The target was a bacterial DUF1064 domain-containing protein.

Target sequence: MKKKSYRGTRCEKRTMSKCADGVARTYSVLESKYADKLEADPNVKEFRCQVLLEGLDIGKYCSDFVATKVDGELMVRECVYRKHLTKPMTAKLLDASRNFWRRRWVEDWGIVVDKKEDADGEKPTD

Starting minibinder: GSEFEVIPGLRELHLKVYRELKENGTLSPEEAIELQSIVDWLKPRMPDPKDEELDDEFKAALEELKKDAAAAAAAQQ

In silico complex, binder last:
């Protein structure tokens, strides 16, 4: 199963000063907007996109955002559109991510969801 | 402006989605069965109920979902 679950989504690359690689890689409007929030957040020192979680039983998975806060603690955010939340595989991947980070002492884990669907669904707008 | 929500709890998130589909009248029998399966599968596997502690609103949603899923499963027999 591909990381992206629908057609029409492509990687957007944006120069962002708080992104550790200098370039934020996002695959949806939801991710793009959340990257903007991280860049503007004074509590965020640095963040990384698409962080591969190694050793998962369910296969390869990347966390959408892993940020280092100014106090040194990590923050993990998974971006998911509401329409995917009725799919069992989505729940399994999210649960695997949550447990992966919890075992690594990251307690600031959360799911970023859209509040409403625009006319073209979840398609990114650049 | 925020066009998104940050939700820390997986079971709460799925029950929120259930409530939204129910209120909008767009919950299919298949979705009820899937959501019940997901919420049941996400039960705490550890003795830390903080992530999975449900307030009364979500407890009520869980009971309604169980009924909807049971009715959907019976109809598909």
């Amino acid at each position: 199963m591909k990381k992206k679950s629908y057609r029409g989504t492509r990687c957007e690359k944006r120069t962002m000063s708080k992104c550790a690689d200098g370039v934020a890689r996002t695959y949806s409007v939801l991710e793009s907007k959340y990257a903007d929030k991280l860049e503007a957040d004074p509590n965020v020192k640095e963040f990384r996109c698409q962080v591969l979680l190694e050793g998962l039983d369910i296969g390869k998975y990347c966390s959408d955002f892993v940020a280092t806060k100014v106090d040194g603690e990590l923050m993990v955010r998974e971006c998911v559109y509401r329409k995917h939340l009725t799919k069992p595989m989505t729940a399994k991947l999210l649960d695997a991510s949550r447990n992966f980070w919890r075992r690594r002492w990251v307690e600031d884990w959360g799911i970023v969801v859209d509040k409403k669907e625009d006319a073209d669904g979840e398609k990114p707008t650049d | 402006g925020s066009e998104f929500e940050v939700i820390p709890g997986l079971r709460e998130l799925h029950l929120k989605v259930y409530r939204e589909l129910k209120e909008n009248g767009t919950l299919s029998p298949e979705e009820a069965i899937e959501l019940q399966s997901i919420v049941d599968w996400l039960k705490p596997r550890m003795p830390d109920p903080k992530d999975e502690e449900l307030d009364d609103e979500f407890k009520a949603a869980l009971e309604e979902l169980k009924k909807d899923a049971a009715a959907a499963a019976a109809a598909q027999q």

All structures and effects on binding described here were computed, so they are presumably sensible estimates, but none was measured.

The first candidate, Glu3→Asp in a binder loop, decreased predicted affinity. Glu3 had made a backbone-to-backbone hydrogen bond with target Lys115, whereas Asp3 only grazed that residue. The charge was the same, so the shorter side chain may have favored a backbone position less suited to the bond. The starting design remained the current lead.

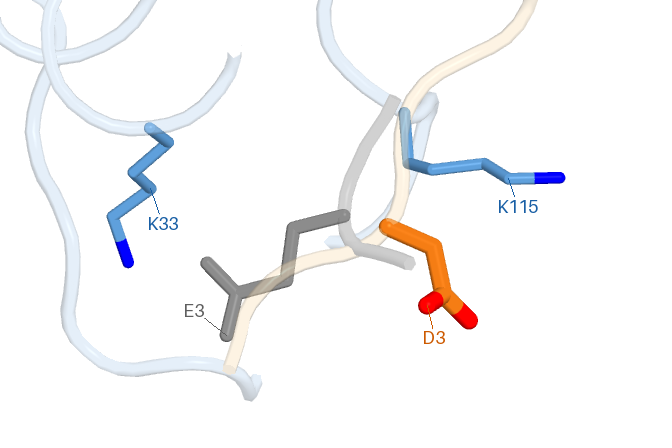
Glu3→Asp near target Lys33 and Lys115, with the old side chain in gray, the new one in orange and target residues in blue. Dashes in these pictures mark polar contacts in a single prediction; only those that persist from model to model count as bonds in the text.

Phe4→Met + His14→Tyr + Glu34→Asn was superior by the score and became the current lead. On the binder's strand, Phe4 had rested against target Tyr34, Lys37 and Val112. Met4 kept these and also reached Leu30 and Lys33, as a flexible hydrophobic chain might on so uneven a surface. In the first helix, Tyr14 preserved the histidine's hydrogen bond to the target's Leu85 backbone and its contact with Leu85 and Ala91. In the second, Asn34 lay against target Pro88, as the glutamate had. This comparison could not divide the credit.

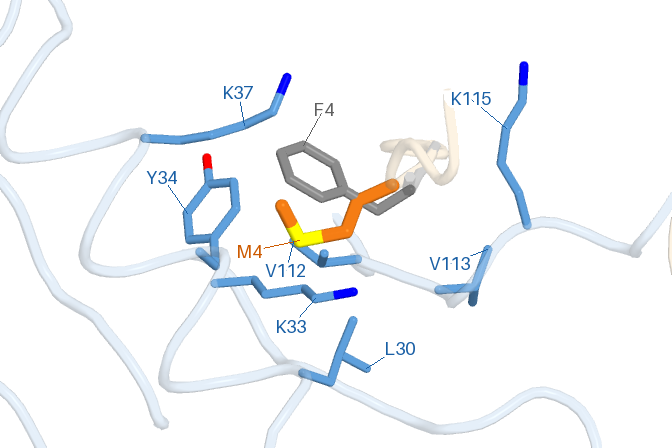
Phe4→Met among target Leu30, Lys33, Tyr34, Lys37 and Val112.

With Trp41→Phe, predicted affinity stayed about the same, and the current lead was retained. Either ring lay against target Lys92 and Asp95, suggesting that the smaller aromatic covered enough of this patch. Binder Asp48 also gained a salt bridge to target Arg102, without evident benefit.

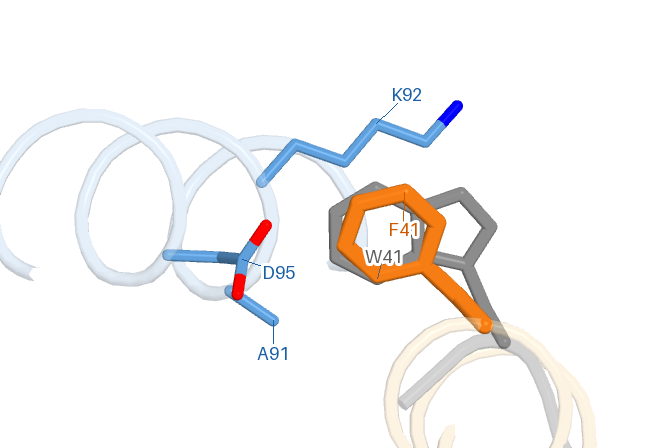
Trp41→Phe beside target Ala91, Lys92 and Asp95.

Glu3→Gln + Pro8→Ile proved inferior by the score. Gln3 kept the backbone bond to target Lys115 and added a hydrogen bond to Lys33, while Ile8, like the proline, only brushed target Trp109 and Gly110. Binder Pro47 gained contact with target Arg98 and Arg102. These contacts did not explain the decline, though losing a negative charge near lysines, or the proline's rigidity, may have mattered.

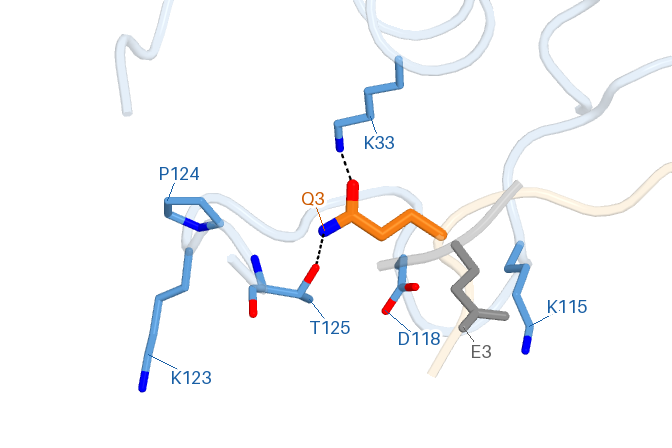
Glu3→Gln with target Lys33, Lys115 and neighboring residues.

Predicted affinity decreased sharply with Val6→Trp. The valine, on the binder's strand, had sat against target Arg77. The tryptophan lost that contact and merely skimmed target Trp109, Gly110 and Ile111, and the backbone hydrogen bond from binder Ile7 to Ile111 disappeared. The large ring probably could not fit without prying the paired strands apart.

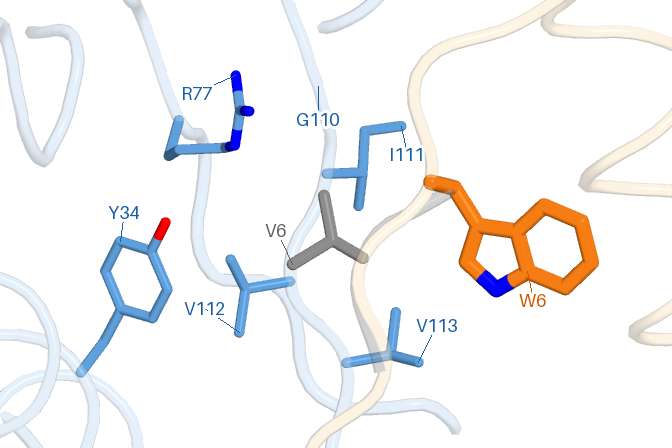
Val6→Trp near target Arg77, Gly110, Ile111 and Val112.

Asn34→Glu, which restored the starting residue, was inferior to the current lead by the score. Asn34 had lain against target Pro88, but the glutamate only grazed Thr86, and binder Glu31 lost its own hold on Thr86. A short, neutral side chain seemed to suit this uncharged target loop better, implying that asparagine had contributed to the earlier triple change.

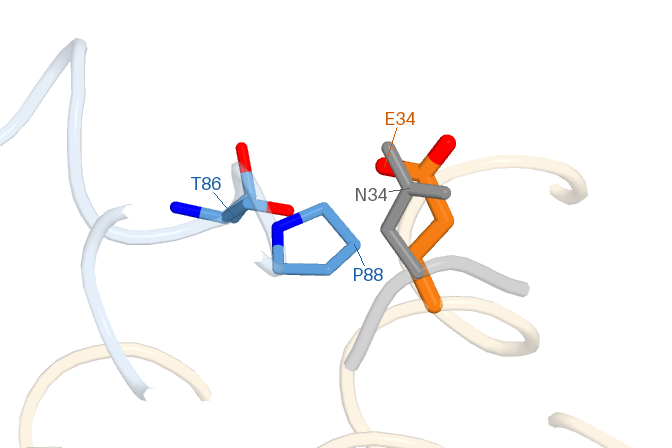
Asn34→Glu beside target Thr86 and Pro88.

The pair Ile7→Met + Tyr14→Arg brought a large decrease in predicted affinity. The binder could no longer be placed reliably, so its new contacts were unknown. Ile7 had bonded to the backbone of target Ile111, and Tyr14 had covered target Leu85 and Ala91. Methionine lacks the β-branching that favors strands, and arginine brought a positive charge to a hydrophobic patch on a basic target; either could have been responsible.

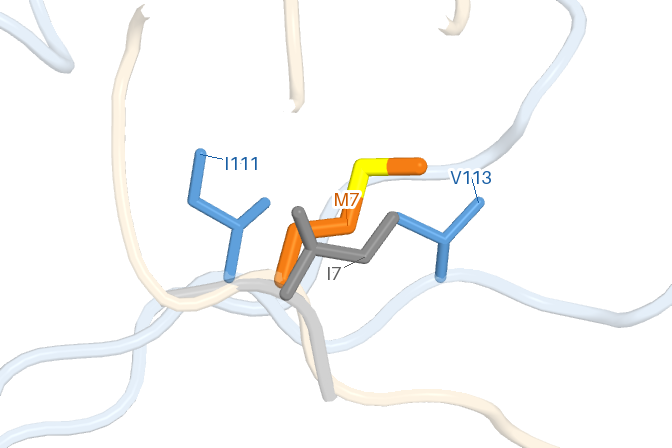
Ile7→Met next to target Ile111 and Val113.

Leu21→Val + Leu35→Ile was also far inferior by the score. Leu21 had only just reached target Thr86, and Val21 made no consistent contact. Ile35 still met Thr86, as the leucine had, although binder Glu31 no longer did. These modest losses hardly accounted for the result. Both changes put β-branched residues into helices, which may have disturbed the binder's own fold.

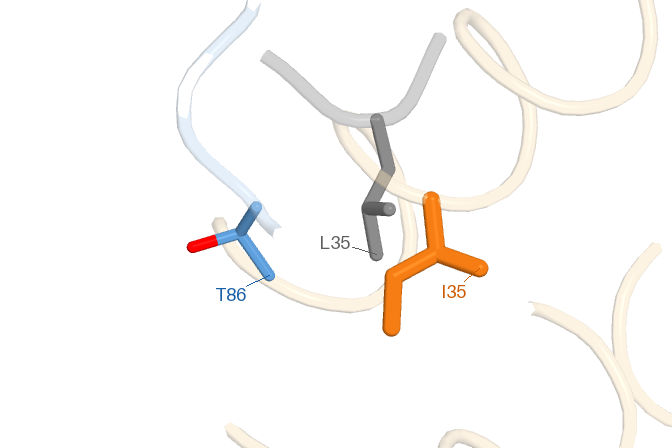
Leu35→Ile beside target Thr86.

Ser2→Gly + Asp48→Ala increased predicted affinity, and this candidate took over as the current lead. Both positions were in binder loops. Ser2 had made no lasting contact, and Gly2 lightly touched target Lys115. Ala48 gave up the aspartate's salt bridge to target Arg98, while neighboring Pro47 settled against target Arg102. Binder Arg45 lost its salt bridge to target Asp95, and binder Glu31 slipped from Thr86. Those bridges were apparently dispensable, perhaps because exposed charges are already well satisfied by water, but neither change could be credited alone.

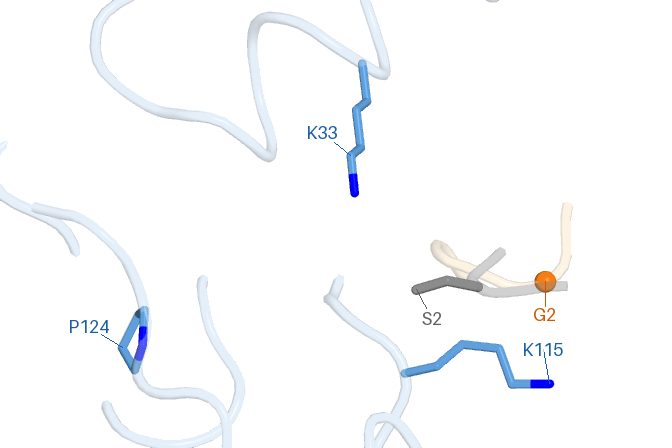
Ser2→Gly near target Lys33, Lys115 and Pro124.

For Glu3→Asp + Leu10→His + Glu20→Arg, predicted affinity decreased steeply. This time Asp3 kept the backbone bond to target Lys115 and formed a salt bridge with Lys33. In the first helix, Leu10 had contacted target Leu94 and Asp95; the more polar histidine left Leu94 and lay against Asp95 and Arg98. Glu20 had paired with target Arg82 and touched Lys116, whereas Arg20 put a positive charge right beside Arg82. Repulsion and lost hydrophobic contact were both plausible causes.

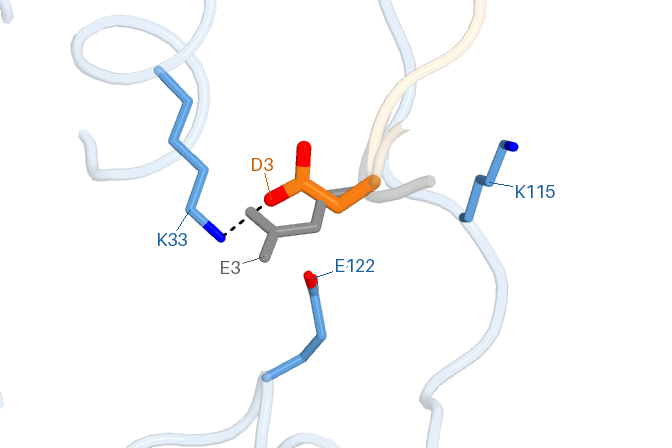
Glu3→Asp with target Lys33, Lys115 and Glu122.

Trimming the second helix with Ile38→Val + Leu42→Ala gave a candidate far inferior by the score, with no dependable binding position. Ile38 had fitted against target Thr86, Pro88 and Ala91, and Leu42 against Asp95. The smaller side chains presumably left gaps at the interface or between the binder's helices.

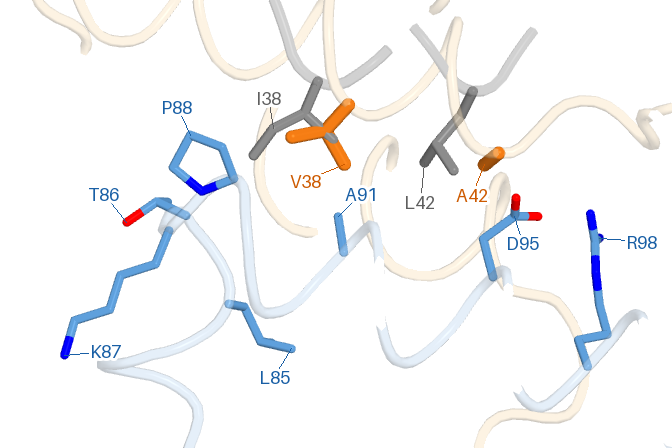
Ile38→Val + Leu42→Ala facing target Thr86, Pro88, Ala91 and Asp95.

Met4→Glu + Ile7→Leu + Glu20→Leu greatly decreased predicted affinity and again left the binder's placement uncertain. Glutamate introduced a charge where Met4 had met target Leu30, Tyr34 and Val112. Leucine replaced the strand-favoring Ile7, which had bonded to target Ile111 and rested on Val113, and Leu20 could not form the salt bridge to target Arg82. Any of these might have been costly.

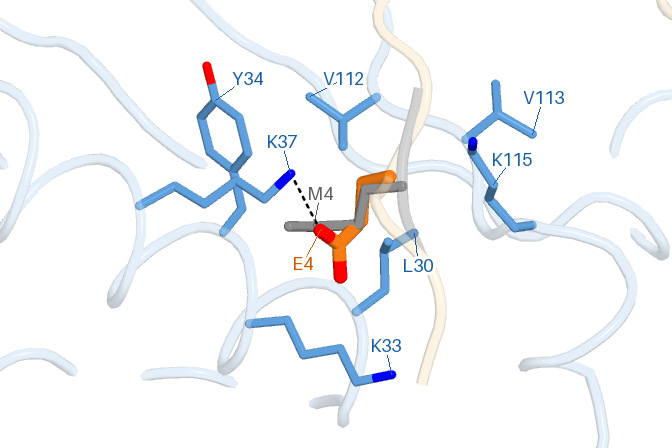
Met4→Glu among target Leu30, Lys33, Tyr34, Lys37 and Val112.

By the score, Tyr14→Asp + Trp41→Phe + Ala48→Asp was far inferior. Asp14 lost the tyrosine's hydrogen bond and its contact with target Leu85 and Ala91. Phe41 still lay against target Lys92 and Asp95, and the salt bridges from binder Asp48 to target Arg98 and binder Arg45 to target Asp95 returned. Since Phe41 had been neutral alone and Asp48 had belonged to earlier leads, losing the ring at position 14 was the likeliest main cause.

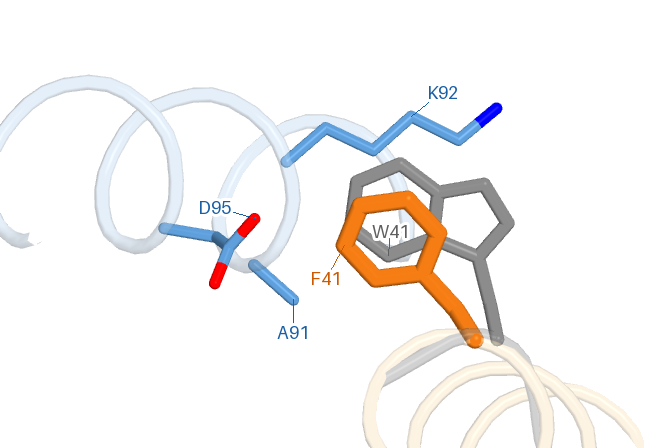
Trp41→Phe near target Ala91, Lys92 and Asp95.

A large decrease in predicted affinity followed Glu3→Gln + Pro47→Lys. Gln3 maintained the backbone bond to target Lys115. Lys47 still touched target Arg102, as the proline had, but now set like charges together and probably loosened the loop. New contacts from binder Leu10 to target Trp109 and Ile111 did not compensate. Gln3 had appeared in another inferior candidate, so it may have shared the blame.

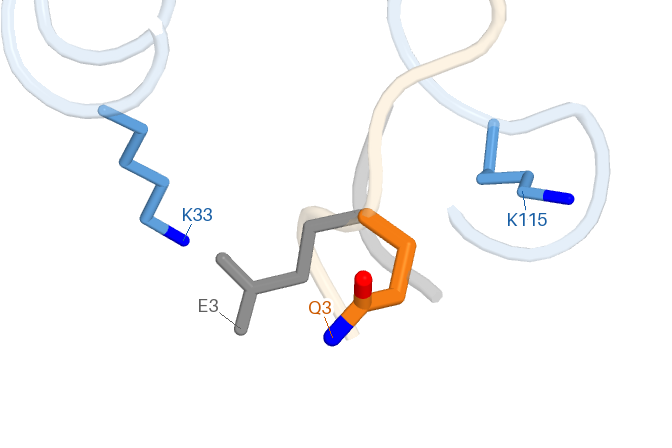
Glu3→Gln beside target Lys33 and Lys115.

Glu31→Thr, in the second helix, increased predicted affinity and became the current lead. The glutamate had made only glancing contact with target Thr86, whereas the threonine sat against it. As at binder position 34, a compact, uncharged side chain appeared to fit this target loop better than a long acidic one.

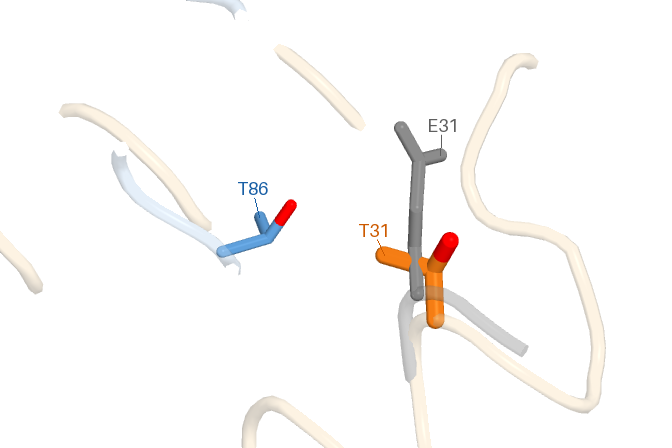
Glu31→Thr next to target Thr86.

Leu10→Pro + Trp41→Phe came out far inferior by the score. Pro10 exchanged the leucine's contacts with target Leu94 and Asp95 for Arg98 and Trp109, and Phe41 kept target Lys92 but lost Asp95. Given the earlier tolerance of Phe41, proline was the stronger suspect: it lacks both the reach of leucine and a backbone amide hydrogen, and may have distorted the first helix.

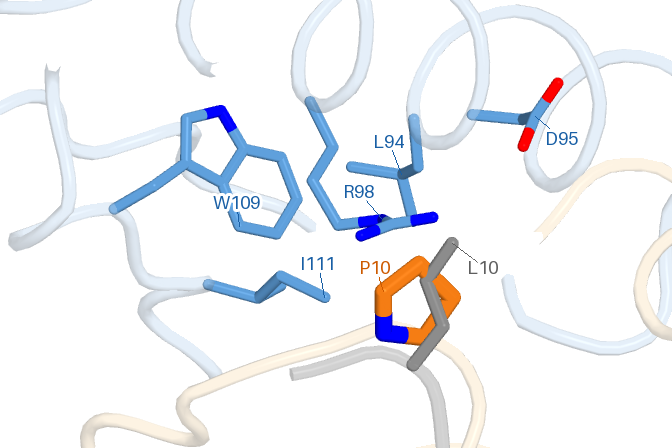
Leu10→Pro near target Leu94, Asp95, Arg98, Trp109 and Ile111.

With Pro8→Trp, predicted affinity decreased greatly. The proline had only brushed target Trp109 and Gly110, and the tryptophan added little beyond a faint touch on Asp108. Meanwhile, binder Ile7 lost contact with target Val113, and binder Asn24 lost a hydrogen bond to target Lys116. Pro8 probably served to shape the turn between strand and helix, positioning residues on both sides.

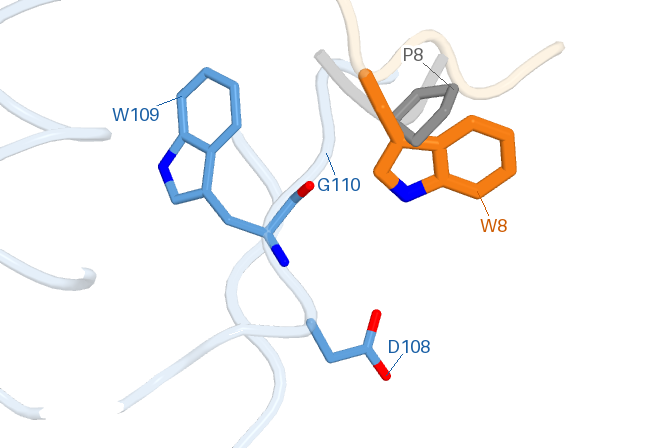
Pro8→Trp beside target Asp108, Trp109 and Gly110.

The best design overall carried Ser2→Gly + Phe4→Met + His14→Tyr + Glu31→Thr + Glu34→Asn + Asp48→Ala. It was far superior to the start by the score, and its interface was predicted with confidence.

Final sequence: GGEMEVIPGLRELYLKVYRELKENGTLSPETAINLQSIVDWLKPRMPAPKDEELDDEFKAALEELKKDAAAAAAAQQ

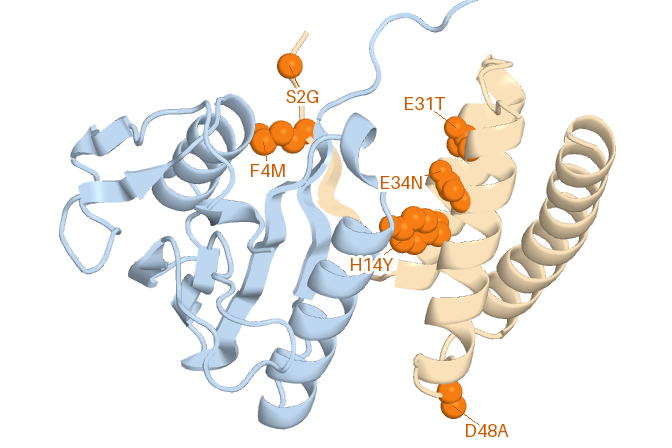
The final complex, with the target in pale blue, the binder in pale orange and side chains that differ from the start as orange spheres.

Taken together, the predictions favored a binder strand paired with the target, with backbone bonds from Glu3, Glu5 and Ile7 to target Lys115, Val113 and Ile111. Along it, they favored a hydrophobic residue such as methionine at position 4 and a compact valine at 6, followed by proline at 8. The helices did best covering the target's surface from Leu85 to Asp95 with hydrophobic Leu10, Leu13, Val17, Ile38 and Leu42, and aromatic rings at 14 and 41, where phenylalanine could stand in for tryptophan. Acidic binder residues at 5 and 20 complemented target Arg82, while short, neutral ones at 31 and 34 suited the target's Thr86 to Pro88 loop.

The predictions disfavored bulk at binder positions 6 and 8 and aspartate at 3. Judging from combined changes only, they also argued against positive charges facing target Arg82 or Arg102, charged residues at binder positions 4 and 14, and shrinking or branching the helices' leucines. Extra salt bridges at the edge of the interface brought no reliable predicted gain.